The binder covers a strand along the surface of its target, an adjoining loop and part of a helix, a patch where charged and hydrophobic side chains mingle. The target is a dinitrogenase iron-molybdenum cofactor protein from a Candidatus Bathyarchaeota archaeon, and the binder is a nanobody. All structures and binding outcomes here are computed rather than measured.

Target sequence: MGKKSLKIAVATVGNRGLEDEASPYFGKTKTFTIVTVTNGEIKDVKILQNPAATYEQGAGPVAVQLLAKEGVNLAVGGEIGPGASTLLDQHKIRHITAKPHTKVSEIVKKLLKEGIAST

Starting nanobody: QVQLQESGGGLVQAGGSLRLSCAASGSSIRILIMGWYRQAPGKEREFVATISRSGSTNYADSVKGRFTISRDNAKNTVYLQMNSLKPEDTAVYYCAVVGRNLRLAPDFYIYWGQGTQVTVSS

Modelled complex:
């Protein structure tokens, strides 16, 4: 049997892993919490510091490049601007929004349930 | 339910070493990811290290090269070897476990230990 693997990046406000909260912003978020799911089961949780968090301009492209380099399949954020959205599409990274301050664990649980039903 | 028991904390001089361990016990739980977080006075709890069931590791930048996480899957025990300790490593260290309850709905849960104090003096 082949394994279905999905690497999900959630734009997050801190360093609390699965207990962390979705950021209201994508490009200038402090961190990305990267959750790897294989066959519907969490296999890894990694936290990336976002170098663009302090940028005045150009945070979106830097954040997208960071996620592309990490091999992310799905980006989740509170607000993903049109520039960042276009760049995510160009890198073949799917993207959705999540209500700011929603816990990463709840986002992942919802995605696992919907992923079985949505495609 | 999962019970987590940390051990190995204490007082050590800068440059010293400590080894933390955390044993997870409980019935009907598949342990997926084990890790360590820490909380210094006046700060948020922050990620230190995680290790997956297959042995893949992730570290906070501040501890890379100094700390090593490992696990024994047969004993459901995770370890943190802390070398070259610095005063800024002073914190309560919490064991964290992501587990799946095999008897309940197919969800995952995050379990936390009570914490063990690490104090690094200059």

Numbering runs sequentially along each chain, not by an antibody scheme. At the start, the binder's CDR1 and CDR2 lie against target strand residues E41 to K46, its framework meets the loop from N15 to E19, and its CDR3 reaches the helix around K109.

In the first trial, L32I+S52Y, compared with the starting design, produces much looser predicted binding. Binder L32 in CDR1 rests against target E41, while S52 in CDR2 only grazes target K43 and D44. The variant cannot be placed reliably, so its contacts are unknown and neither mutation can be singled out.

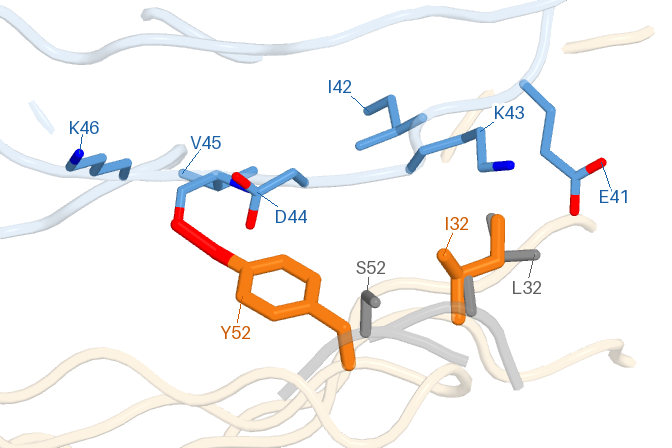
L32I+S52Y beside target E41 to K46, with old side chains gray, new ones orange and target residues blue. In every panel, a dashed line is a polar contact in that particular model; the discussion ignores those that don't recur across predictions.

Next L32S+F108W is evaluated, and the result is predicted to be a far looser binder than the running best. Binder F108 in CDR3 nestles among target I42, S105, V108 and K109, between strand and helix. Tryptophan may be too bulky there, but no dependable pose emerges, and the serine is a competing explanation.

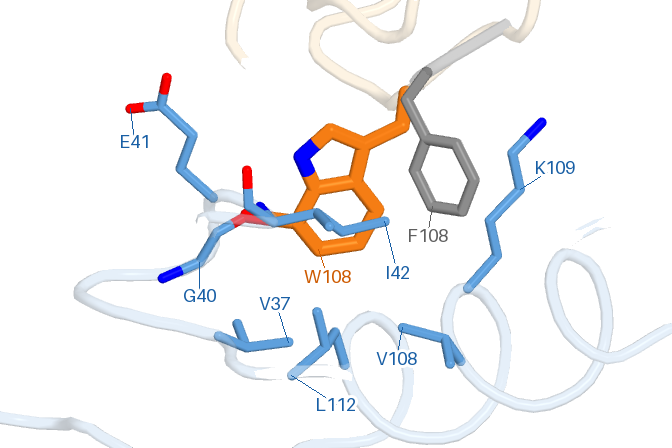
F108W near target I42, V108, K109 and L112.

With L32N, the binder's predicted hold on the target tightens greatly. Where leucine merely leans on target E41, asparagine hydrogen-bonds to it and to the backbone of I42. An amide probably suits this polar spot better than a hydrocarbon does. Elsewhere, binder D107 gains a salt bridge to target K109, and binder I110 loses contact with target E19. L32N is carried forward.

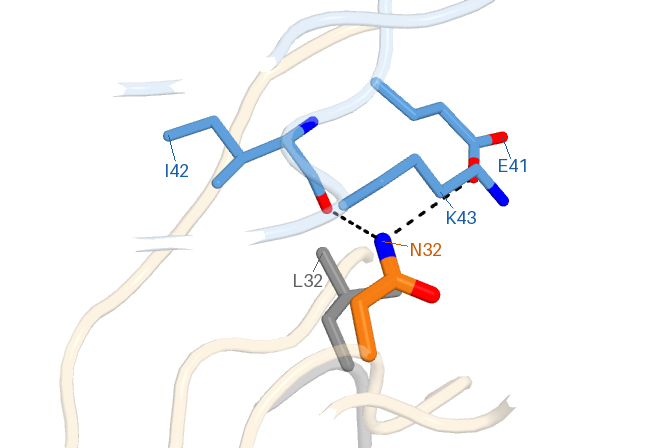
L32N beside target E41, I42 and K43.

In terms of binding, I29Y presumably makes the binder far inferior to the running best. Neither side chain at this CDR1 position touches the target steadily, yet binder I33 loses target V45, binder V98 loses target L18, and the new salt bridge disappears. The effect seems indirect, perhaps through a change in loop shape.

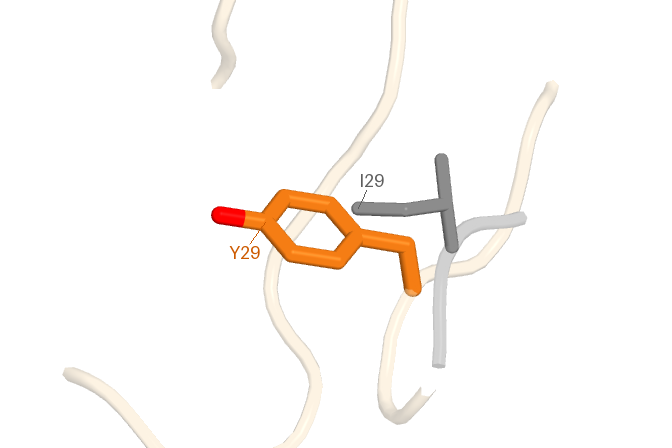
I29Y, with no target residue close enough to draw.

The binder is then modified through S52Q, and its predicted affinity falls steeply. The serine only brushes target K43, and the glutamine variant finds no trustworthy pose. Together with the earlier tyrosine, this suggests little room for a larger side chain.

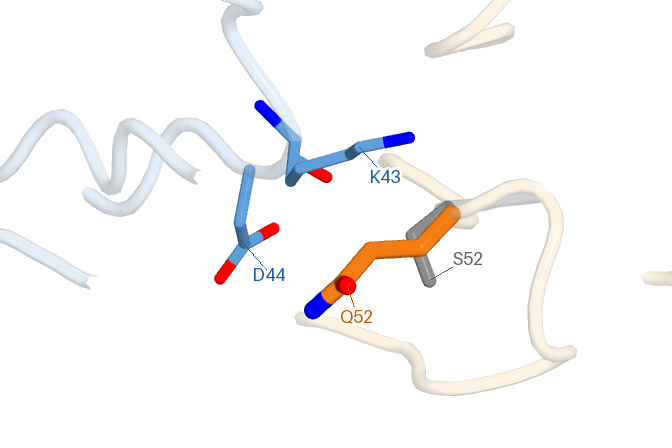
S52Q beside target K43 and D44.

The prediction for F108W alone is a large setback. In the running best, the phenylalanine also reaches target L112 and makes a backbone hydrogen bond with K109; with tryptophan, the binding mode is uncertain. The larger ring probably overfills the site, and it could by itself account for the result of L32S+F108W.

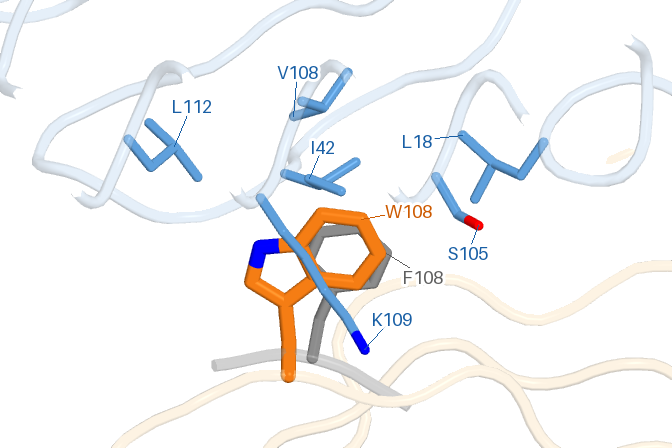
F108W among target L18, I42, S105, V108, K109 and L112.

S56G, compared with the running best, produces roughly equivalent predicted binding. This CDR2 serine has only a glancing contact with target D44, and glycine has no steady one, so the hydroxyl appears dispensable. The mutation is not kept.

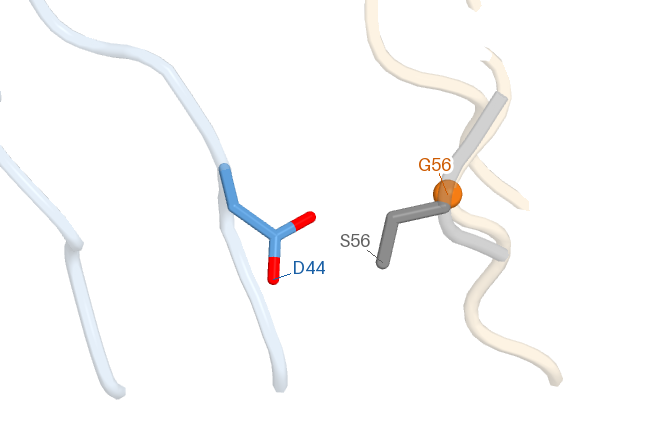
S56G near target D44.

When R30H is evaluated, the resulting binder is predicted to be much looser than the running best. The CDR1 arginine forms a salt bridge with target E41, which histidine scarcely reaches. Shorter and mostly uncharged at neutral pH, histidine is presumably a poor partner for that carboxylate.

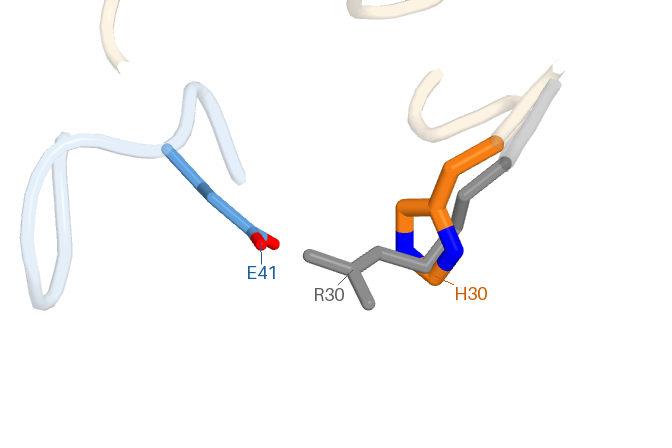
R30H beside target E41.

With I33V+P106Y, the modelled hold on the target tightens. In CDR1, valine keeps the isoleucine's contacts with target I42 through V45. In CDR3, tyrosine lies against target L112, where proline has no steady contact, and binder V98 additionally meets target I42. An aromatic ring covering a leucine is a plausible source of the gain, but neither mutation is tested alone. Both are carried forward.

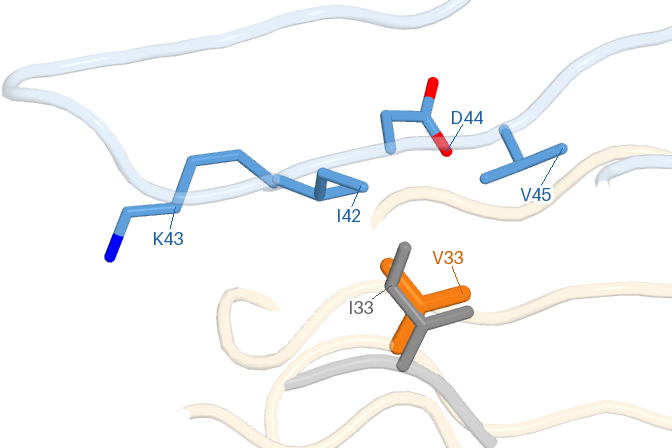
I33V against target I42, K43, D44 and V45.

V33A+S56Y presumably leaves the binder far inferior to the running best in binding the target. Alanine may be too small to cover the target strand as valine does, or tyrosine may crowd target D44. Without a credible pose, these possibilities cannot be separated.

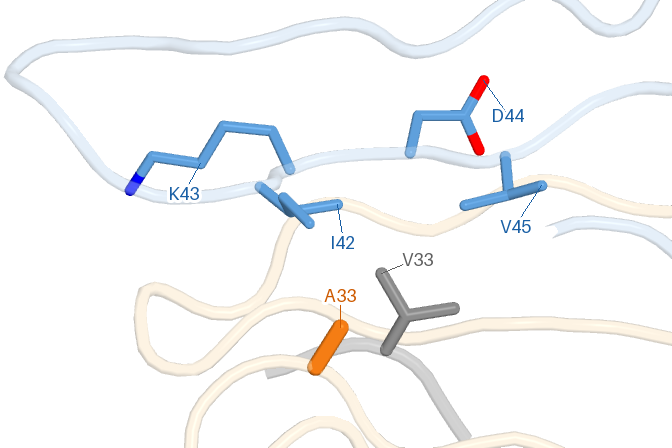
V33A beside target I42 to V45.

The binder is next modified through Y109D, and its predicted affinity holds about steady. The CDR3 tyrosine makes no lasting target contact, and aspartate only skims target K109. The opposite charges apparently engage too little to matter, and tyrosine stays.

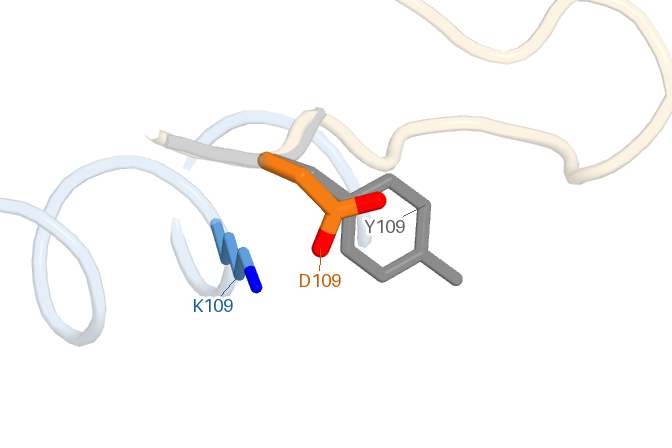
Binder Y109D near target K109.

For F108Q+I110H, the computed result is a major setback. Glutamine abandons the target helix, lying instead against target E41 and I42 and hydrogen-bonding to the backbones of G40 and I42. Histidine keeps the isoleucine's contact with target L18 but not E19. Binder V33 also loses target V45, and binder Y106 loses target L112. The new hydrogen bonds seem a poor exchange for hydrophobic packing, although either mutation may contribute.

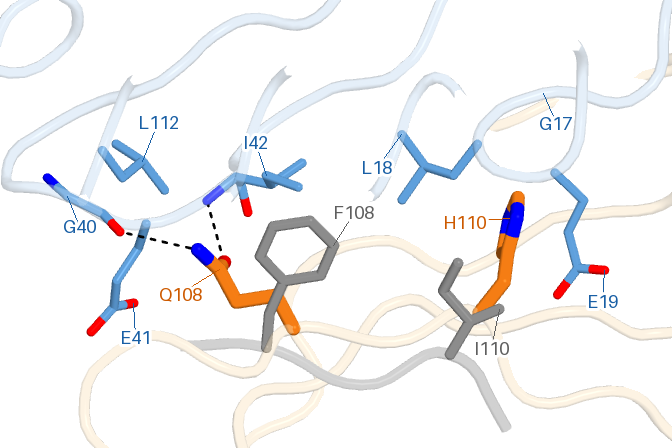
F108Q+I110H with target G17 to E19, G40 to I42 and L112.

N58Y+V98W, set against the running best, produces far looser predicted binding. Binder N58 in CDR2 hydrogen-bonds to target D44 and the V45 backbone and rests on K46, while binder V98 in CDR3 sits against target L18 and I42. Either large ring could disrupt these contacts, but the variant's placement is too uncertain to say which.

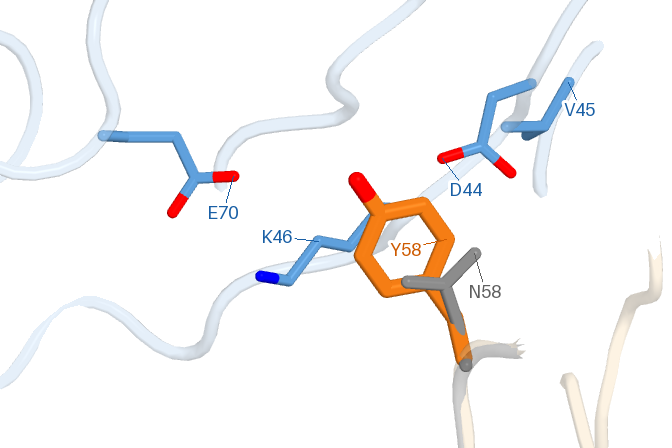
N58Y, laid onto the earlier design's pose, near target D44, V45, K46 and E70.

A105G+F108Y is evaluated next, and the result is expected to bind much more loosely than the running best. Binder A105 hardly meets target G40, whereas F108 fills the site between strand and helix. No reliable pose is found. The tyrosine hydroxyl may be unwelcome in that largely hydrophobic site, or glycine may make CDR3 too flexible.

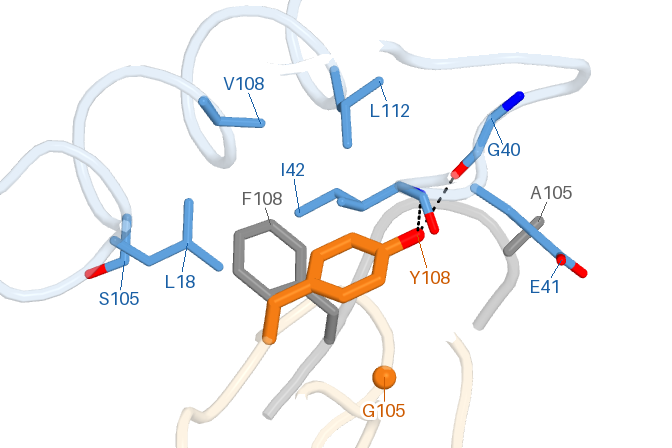
A105G+F108Y near target G40, I42, S105, V108 and L112.

With R100I+I110L, the predicted hold is essentially unchanged. Isoleucine at CDR3 position 100 gives up the salt bridge to target E41 but still lies against it, and binder A105 now does too. Leucine keeps target E19 but not L18, while binder V33 loses target I42 and binder V98 loses target L18. The contacts do not explain why these losses cost so little, and the pair is not kept.

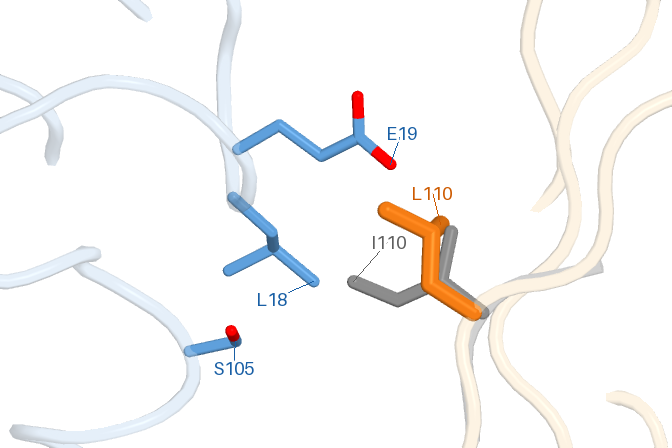
I110L near target L18, E19 and S105.

The best design overall carries L32N+I33V+P106Y. It is predicted to bind far better than the starting nanobody, with moderate confidence in the modelled interface.

Final nanobody: QVQLQESGGGLVQAGGSLRLSCAASGSSIRINVMGWYRQAPGKEREFVATISRSGSTNYADSVKGRFTISRDNAKNTVYLQMNSLKPEDTAVYYCAVVGRNLRLAYDFYIYWGQGTQVTVSS

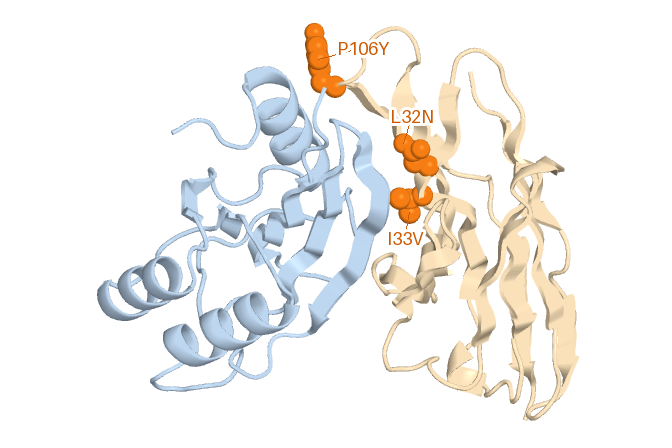
The final complex, with the target pale blue, the binder pale orange and side chains that differ from the start as orange spheres.

Along this target's strand, the predictions favor arginine at binder position 30 and asparagine at 32, both engaging target E41, and a branched hydrophobic residue at 33. Binder T50 and N58 hydrogen-bond to the target V45 backbone in the model. Between strand and helix, the predictions favor phenylalanine at binder position 108, flanked by D107 pairing with target K109 and possibly aided by Y106 on target L112. The target loop is met by hydrophobic binder residues V98 and I110 and by untested framework contacts, including a salt bridge from binder E44 to target R16.

Binder positions 56, 100, 109 and 110 tolerate some change. The predictions argue against enlarging binder S52, placing tyrosine at 29 or histidine at 30, and replacing F108, though only tryptophan is tested alone there. Overall, they favor compact side chains matched to the strand's polar and hydrophobic groups, with phenylalanine spanning the gap to the helix.